Interviewer: What is the starting design, and how does it sit on its target?

Designer: It is a 64-residue minibinder against an MxaD family protein from a Methylocystaceae bacterium. Every structure and binding outcome here is predicted, not measured.

Interviewer: These are the sequences.

Target, possibly one domain of the protein: MMCAKFFKKLVVAVMLLTPPCAAFAAHGASPLKVVEEIRVDAPIEKVWAVVDDFAHPVSTYSVERIETSGNNVPDQAERRLFLKDGVTITEVLTKRDGERFMIGVHRKTDNIQLLPAVNYTSLITLRPVDQGHSVIEWKARFYRGYPNNNPPPELNDDVAVAAVKKLIIGELAALKNYIEKLAGR

Starting binder: MTKEEIEFLEKIYFEMHKKLNKMYDQLDEMPESNPKYKKAKKILEELDEINYNLYKKLEEAKNE

Predicted starting complex, target first:
């Protein structure tokens, strides 16, 4: 639970640093959020071991090879996924909290043909159901793939939300399948 | 912009991006029924827009 004193300090600091109200009215794309989850028939420790392994992600992309650096250290660890079609995805580890079972990842490469969204950041959180069952929650924050007002239909907010939702549902299903096979399920 | 200026500003952008995401996560713990929720969300979104505009300028500069 966030402390009321801390939140008050956050709100006051943000208000003091923000520009006048007229500046608030002048912006393009709005930040978007998608949250999905899946139940996994495995103990939370086994789920964490898979998700925490930044160098060996379970992915729905057609990954040919992976280059990594930074030894699982937040803000230092990067991974570059080389896809079979010559496209690359570069991601940085932004949060690794083994006590709260949280992994944060930011995608540094924007490719609207691959995903019609930009500035894509994800936070994976695990929760136990019981000793043999867990939930993986995947939250993503992003913008539509067209930064200014009046996006074309193929790059509007609805397209971005649908594409990210499809990606996350697929990624969660892949994680579930992989983890449950490891656990003999 | 020079390569050094781009690299410096990319670090600033990324540090701000991480702080904004942390603030959004804190906001997510706040009930939406809290009367300050909408105002806090709006302020964070305006700060996020400023940082996103920096991101766009950096992408333009790298492509020259």
């Amino acid at each position: 639970m966030m402390c009321a004193k801390f939140f008050k300090k956050l709100v006051v600091a943000v208000m003091l640093l923000t520009p006048p109200c007229a500046a608030f009215a002048a912006h393009g794309a709005s930040p978007l959020k998608v949250v999905e989850e899946i139940r996994v028939d495995a103990p939370i420790e086994k789920v964490w071991a898979v998700v925490d392994d930044f160098a060996h992600p379970v992915s729905t992309y057609s990954v040919e090879r992976i280059e990594t650096s930074g030894n699982n250290v937040p803000d230092q660890a990067e991974r570059r996924l080389f896809l079979k079609d010559g496209v690359t995805i570069t991601e940085v580890l932004t949060k690794r909290d083994g006590e709260r079972f949280m992994i944060g990842v930011h995608r540094k490469t924007d490719n609207i043909q691959l995903l019609p969204a930009v500035n894509y950041t994800s936070l994976i959180t695990l929760r136990p159901v019981d000793q043999g069952h867990s939930v993986i929650e995947w939250k993503a924050r992003f913008y539509r793939g067209y930064p200014n007002n009046n996006p074309p239909p193929e790059l509007n907010d609805d397209v971005a939300v649908a594409a990210v939702k499809k990606l996350i549902i697929g990624e969660l299903a892949a994680l579930k399948n992989y983890i449950e096979k490891l656990a003999g399920r | 912009m020079t390569k050094e200026e781009i690299e410096f500003l990319e670090k600033i952008y990324f540090e701000m991006h991480k702080k904004l995401n942390k603030m959004y996560d804190q906001l997510d713990e706040m009930p939406e029924s809290n009367p300050k929720y909408k105002k806090a969300k709006k302020i964070l979104e305006e700060l996020d827009e400023i940082n996103y505009n920096l991101y766009k300028k950096l992408e333009e500069a790298k492509n020259e």

Which residues meet?

Designer: On the binder's first helix, Phe14 and His17 rest on the target's strands around His106, while Lys18 and Asp28 form salt bridges. On its second helix, Asp48, Tyr52 and Lys56 meet target loop residues Tyr143 and Pro147. The best design so far is called the parent, and each round mutates it.

Interviewer: Would Phe14Ser/Lys18His/Lys56Phe disrupt binding?

Designer: Yes, binding is predicted to suffer, and the starting design stays. Phe14 packs against the target's Val92, Thr94 and His106, Lys18 pairs with its Asp75, and Lys56 lies on its Pro147. The variant finds no reliable placement. Losing a large nonpolar group and a positive charge could explain that, but no mutation can be singled out.

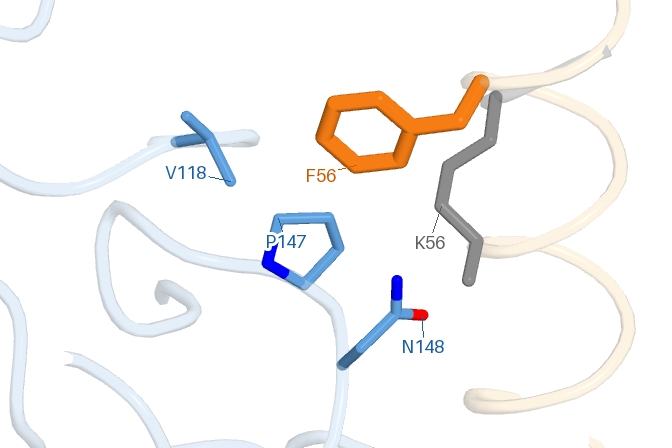
Lys56Phe near target Val118, Pro147 and Asn148, overlaid on the earlier pose, with the old side chain gray, the new orange and target residues blue. These views use one predicted model apiece and draw its polar contacts as dashes; a bond that most other predictions lack is treated as absent in the text.

Interviewer: Is Phe14Leu/Leu47Phe/Tyr52Asp worse at binding than the parent?

Designer: Yes, it is predicted to be worse, again with no dependable pose, and is dropped. Leu47 has no regular contact to lose, but Tyr52 covers the target's Val118, Tyr143 and Pro147. A charged aspartate probably suits that nonpolar patch poorly, though shrinking Phe14 or enlarging Leu47 may also matter.

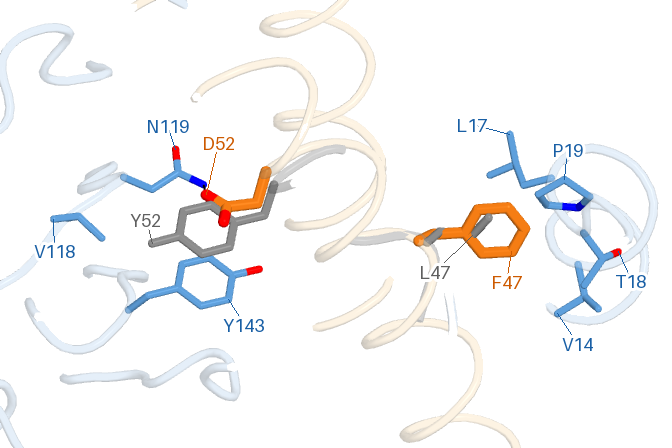
Tyr52Asp and Leu47Phe, with target Val14, Thr18, Val118 and Tyr143.

Interviewer: Does Glu15Gln/Asp48Asn/Tyr52Phe leave binding unchanged?

Designer: No, predicted binding goes up, and this becomes the parent. Phe52 covers the same patch as tyrosine, Asn48 keeps the hydrogen bond to target Tyr143 while losing the packing, and position 15 has no lasting contact either way. Shedding two negative charges might help, but the contacts don't explain the gain.

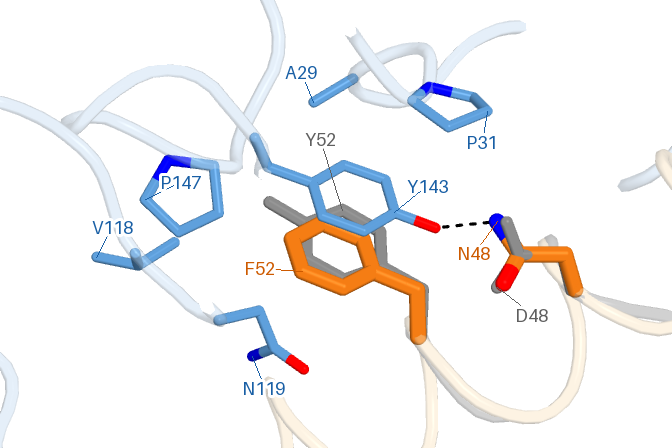
Tyr52Phe and Asp48Asn near target Pro31, Val118, Tyr143 and Pro147, with the old binder overlaid on the new pose.

Interviewer: Were the binder to carry His17Arg/Ile50Val, how would it fare?

Designer: Likely better than the parent, so both are kept. His17 hydrogen-bonds to the target's His106 and Thr121. Arginine, longer and rich in hydrogen-bond donors, instead reaches the target's Asn119 and Arg141 backbone. The pose shifts, and binder Asn21 now packs against that Arg141. Position 50 has no steady contact before or after, so arginine is the plausible contributor, though it isn't tested alone.

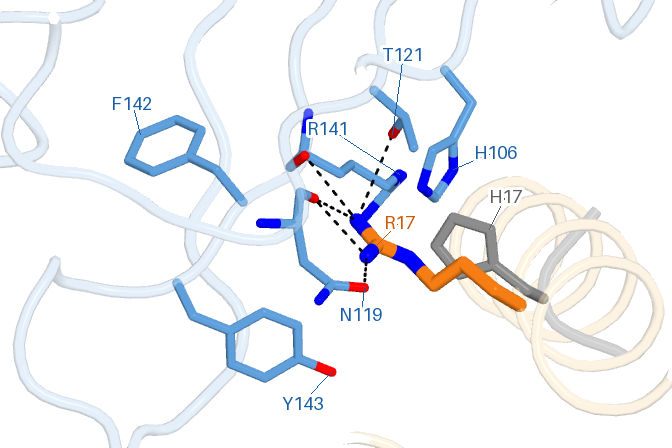
His17Arg among target His106, Asn119, Thr121 and Arg141.

Interviewer: Would Phe14Ile disrupt binding?

Designer: No, it greatly enhances predicted binding and is carried forward. Both side chains pack against the target's His106 and Lys108, but with isoleucine the neighbours engage too. Binder Glu10 forms a salt bridge with that Lys108, Tyr13 settles on His106, and Gln15 hydrogen-bonds to target Asp75. The compact, branched side chain may let the helix seat more snugly.

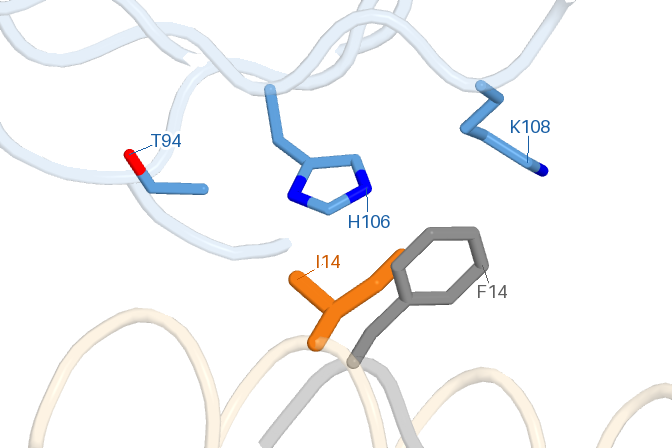
Phe14Ile beside target Thr94, His106 and Lys108.

Interviewer: Is the Phe52Tyr variant a worse binder than the parent?

Designer: No, the two are computed to be about equivalent, so phenylalanine stays. The ring keeps target Tyr143 and trades Pro147 for Ala29. The hydroxyl gains no hydrogen bond and seems to matter little here.

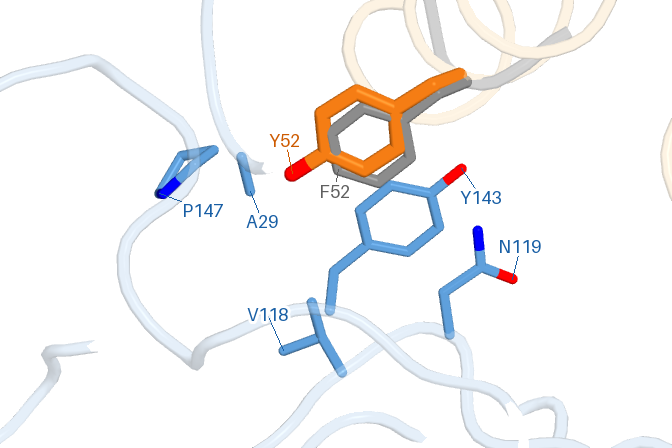
Phe52Tyr with target Ala29, Val118, Tyr143 and Pro147.

Interviewer: Does Gln26Ser/Leu44Phe leave binding as it is?

Designer: No, predicted binding falls sharply, no convincing pose emerges, and the pair is discarded. Neither original residue consistently touches the target, so contacts offer no explanation. Serine favors helices less, and phenylalanine could crowd the binder's core, but those are guesses.

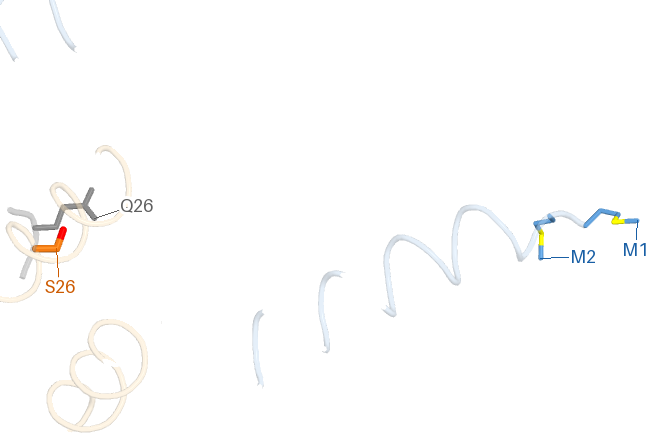
Gln26Ser with target Met1 and Met2.

Interviewer: How would a binder with Lys19Glu/Phe52Leu fare?

Designer: Likely on par with the parent, which stays. Position 19 loses only a glancing touch on target Phe6. Leu52 leaves the target's Pro147 for Gly28 and Ala29, keeping Tyr143. As the pose shifts, binder Arg17 gains a hydrogen bond to that Tyr143 but loses its bonds to target Asn119. Gains and losses may cancel.

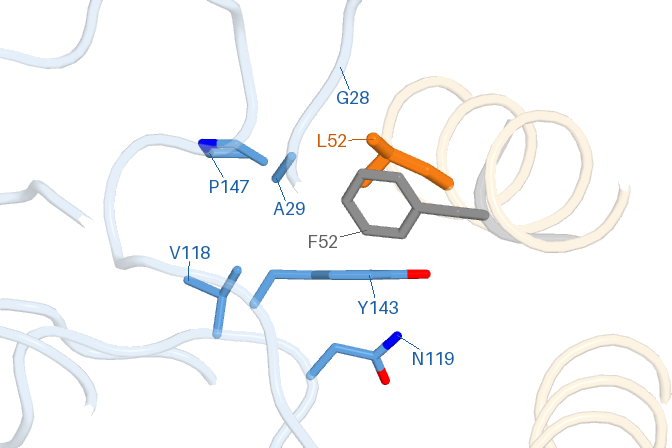
Phe52Leu with target Gly28, Ala29, Tyr143 and Pro147.

Interviewer: Would Asp28Glu disrupt binding?

Designer: No, binding looks undisturbed in the prediction, and the parent keeps aspartate. Either acid forms salt bridges with the target's Lys33 and Arg141, glutamate adding some packing on the lysine. Charge appears to matter more than length.

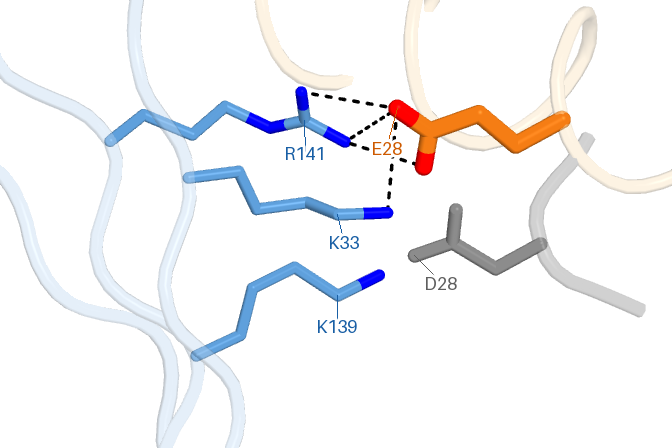
Asp28Glu facing target Lys33, Lys139 and Arg141.

Interviewer: Is Ile12Val/Tyr13Gln worse than the parent?

Designer: No, it is predicted to bind better and becomes the parent. Position 12 has no regular contact in either form. Gln13 preserves tyrosine's hydrogen bond to target Asn119 but gives up packing on His106. The ring is evidently dispensable, though the contacts don't show why the pair helps.

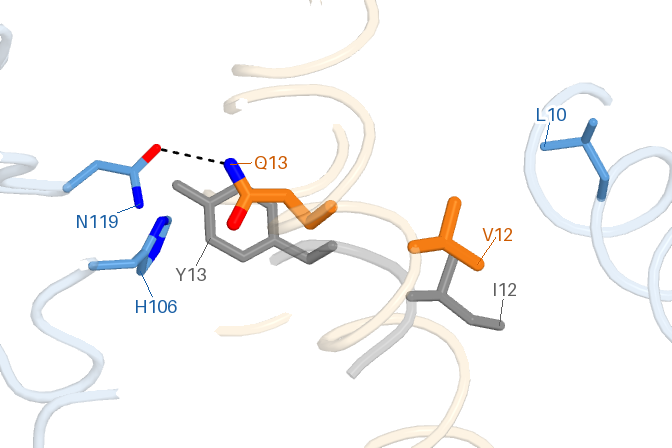
Tyr13Gln and Ile12Val with target Leu10, His106 and Asn119.

Interviewer: Does Ile14Leu leave binding unchanged?

Designer: No, modelled binding goes down, so isoleucine stays. Leucine keeps target His106 but swaps Lys108 for Thr94. The pose shifts, breaking binder Glu10's salt bridge to that Lys108 and Gln13's hydrogen bond to target Asn119. These side chains are isomers, so where they branch seems to be what counts.

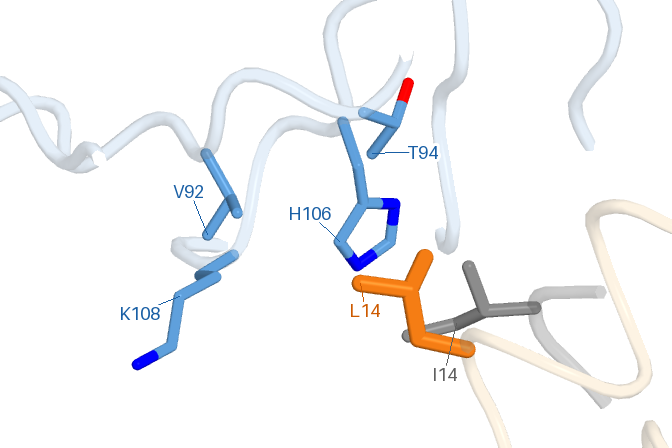
Ile14Leu among target Val92, Thr94, His106 and Lys108.

Interviewer: Were the binder to carry Glu49Arg/Lys56Tyr, how would it compare?

Designer: Likely far worse, with no trustworthy pose, so the parent stands. Glu49 only brushes target His27, whereas Lys56 hydrogen-bonds to that residue's backbone and to target Asn148, and lies along Pro147. A rigid ring may be unable to replace the flexible lysine, although the charge reversal at 49 could also be responsible.

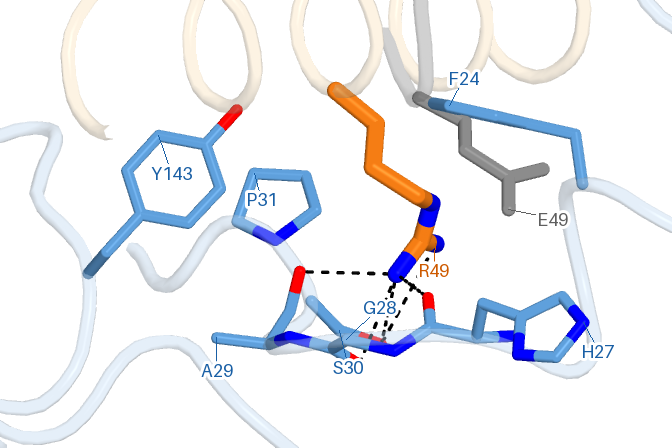
Glu49Arg near target Phe24, His27, Pro31 and Tyr143.

Interviewer: Would Tyr55Glu disrupt binding?

Designer: Yes, severely, according to the prediction, and tyrosine is retained. Tyr55 hydrogen-bonds to the target's Asp110 and packs on it, Val118 and Asn119. Glutamate holds no steady contact, and the binder adopts a different pose. Losing the ring and bringing an acid toward an aspartate are both plausible causes.

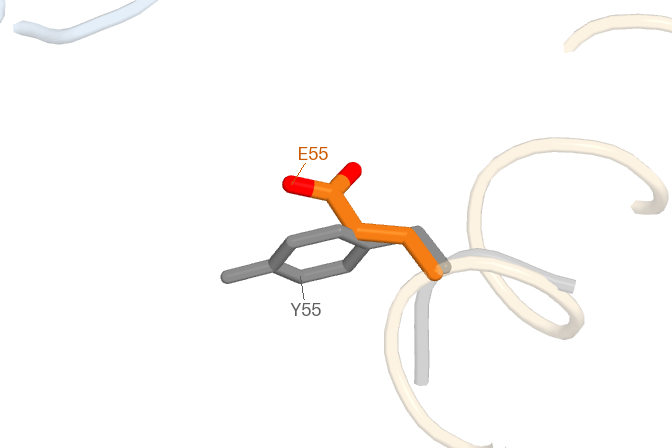
Tyr55Glu, with the old binder overlaid on the new pose and no target residue near enough to draw.

Interviewer: Is Phe52Leu, on its own, worse than the parent?

Designer: No, it is predicted to be better and is adopted. Leucine exchanges the target's Val118 and Pro147 for Gly28 and Ala29, still touching Tyr143. Binder Asn48 gains a backbone hydrogen bond to that Tyr143, and Asn51 bonds to target Asn119 as Arg17 releases it. A smaller side chain may let the helix settle closer. The earlier tie involved Lys19Glu and a different parent, and either could have hidden the benefit.

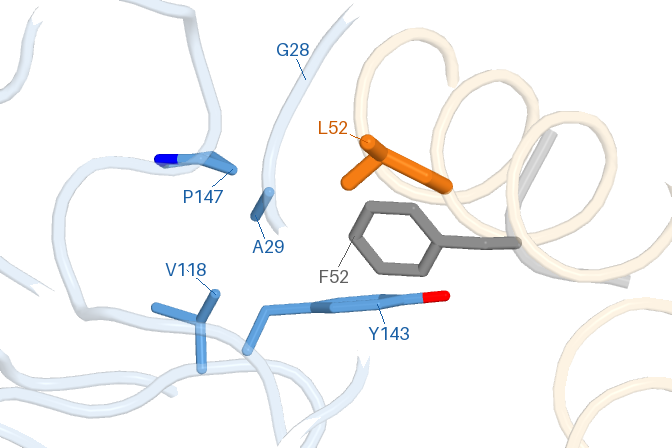
Phe52Leu beside target Gly28, Ala29, Val118, Tyr143 and Pro147.

Interviewer: Does Arg17Ile/Met30Val/Lys56Val leave binding unchanged?

Designer: No, expected binding drops, and none is kept. Arg17 packs on the target's His106, Asn119 and Arg141, hydrogen-bonding to the Arg141 backbone and Tyr143. Isoleucine retains only the Asn119 packing. Val56 loses the bond to target Asn148 and scarcely reaches Pro147, while position 30 stays uninvolved. The pose shifts, and losing two long hydrogen-bond donors probably explains the decline.

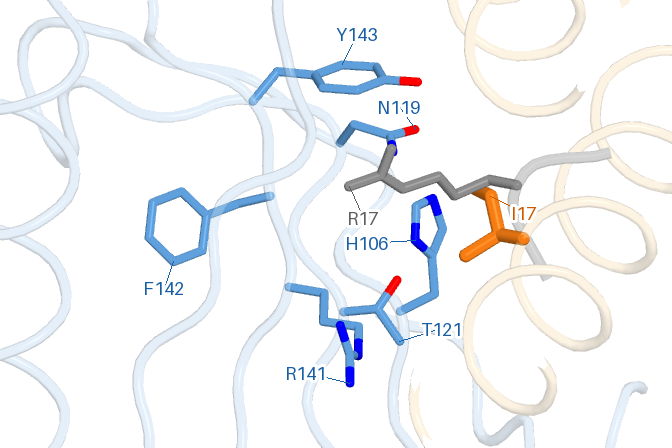
Arg17Ile among target His106, Asn119, Arg141 and Tyr143.

Interviewer: How would the binder fare with Asn21Asp/Leu52Glu?

Designer: Likely worse, so the parent remains. Position 21 leaves the target's Thr121 and Arg141 to hydrogen-bond with Asn119 and Tyr143. Position 52 abandons its packing site to hydrogen-bond with target Ser30. These bonds belong to a different pose and apparently don't repay what is lost, though either acid could be the cause.

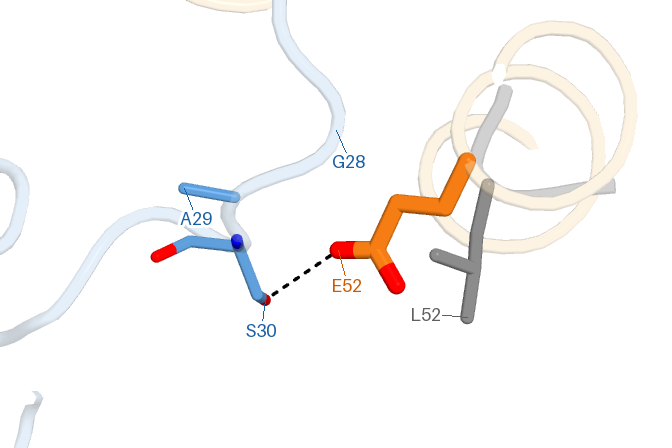
Leu52Glu near target Gly28, Ala29 and Ser30, with the old binder overlaid on the new pose.

Interviewer: Would Gln26Lys/Leu52Tyr disrupt binding?

Designer: Yes, predicted binding weakens, and the pair is set aside. Position 26 has no stable contact either way. Tyr52 keeps the target's Ala29 and Tyr143 but loses Gly28, and the hydrogen bonds that binder Asn48 and Asn51 gained with leucine disappear. That fits a preference for leucine over a ring, though Lys26 may contribute.

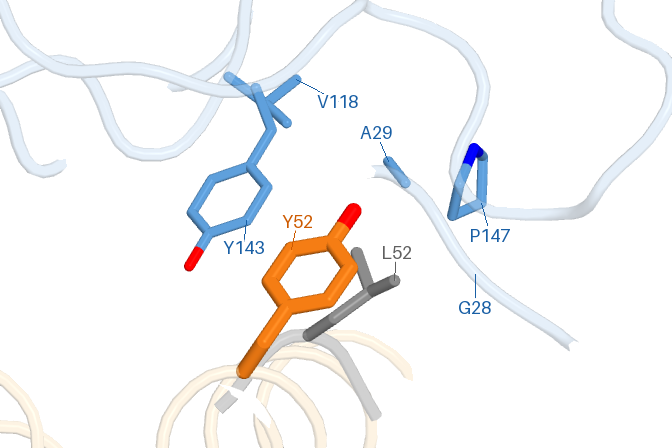
Leu52Tyr with target Gly28, Ala29, Tyr143 and Pro147.

Interviewer: Which design comes out best overall?

Designer: The one carrying Ile12Val/Tyr13Gln/Phe14Ile/Glu15Gln/His17Arg/Asp48Asn/Ile50Val/Tyr52Leu. It is predicted to bind far better than the start, with a confidently modelled interface.

Its sequence is: MTKEEIEFLEKVQIQMRKKLNKMYDQLDEMPESNPKYKKAKKILEELNEVNLNLYKKLEEAKNE

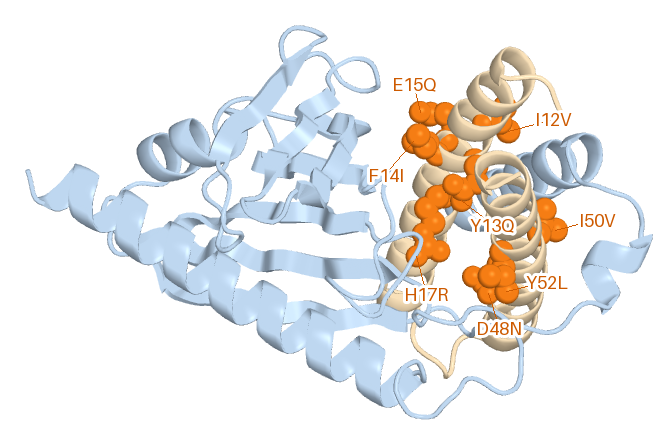
The final complex, with the target pale blue, the binder pale orange and side chains that differ from the start as orange spheres.

Interviewer: What does this target want from a binder?

Designer: On the first helix, the predictions favor isoleucine at 14, against the target's His106 and Lys108, over phenylalanine or leucine. They favor an acid at 28 facing the target's Lys33 and Arg141, with either length serving. Arginine at 17, reaching the target's Arg141 backbone and Tyr143, also looks useful, though it only ever changes alongside other residues.

On the second helix, they favor leucine at 52 against the target's Gly28, Ala29 and Tyr143, and tyrosine at 55 against its Asp110 and Val118. Asparagines at 48 and 51 and lysine at 56 supply the surrounding hydrogen bonds.

The clearest thing to avoid is glutamate at 55. Evidence from combined mutations also argues against acids at 52 and against replacing Arg17 or Lys56 with nonpolar or aromatic residues. Even positions with no steady target contact deserve care, since changing 26 and 44 together is predicted to cost a great deal.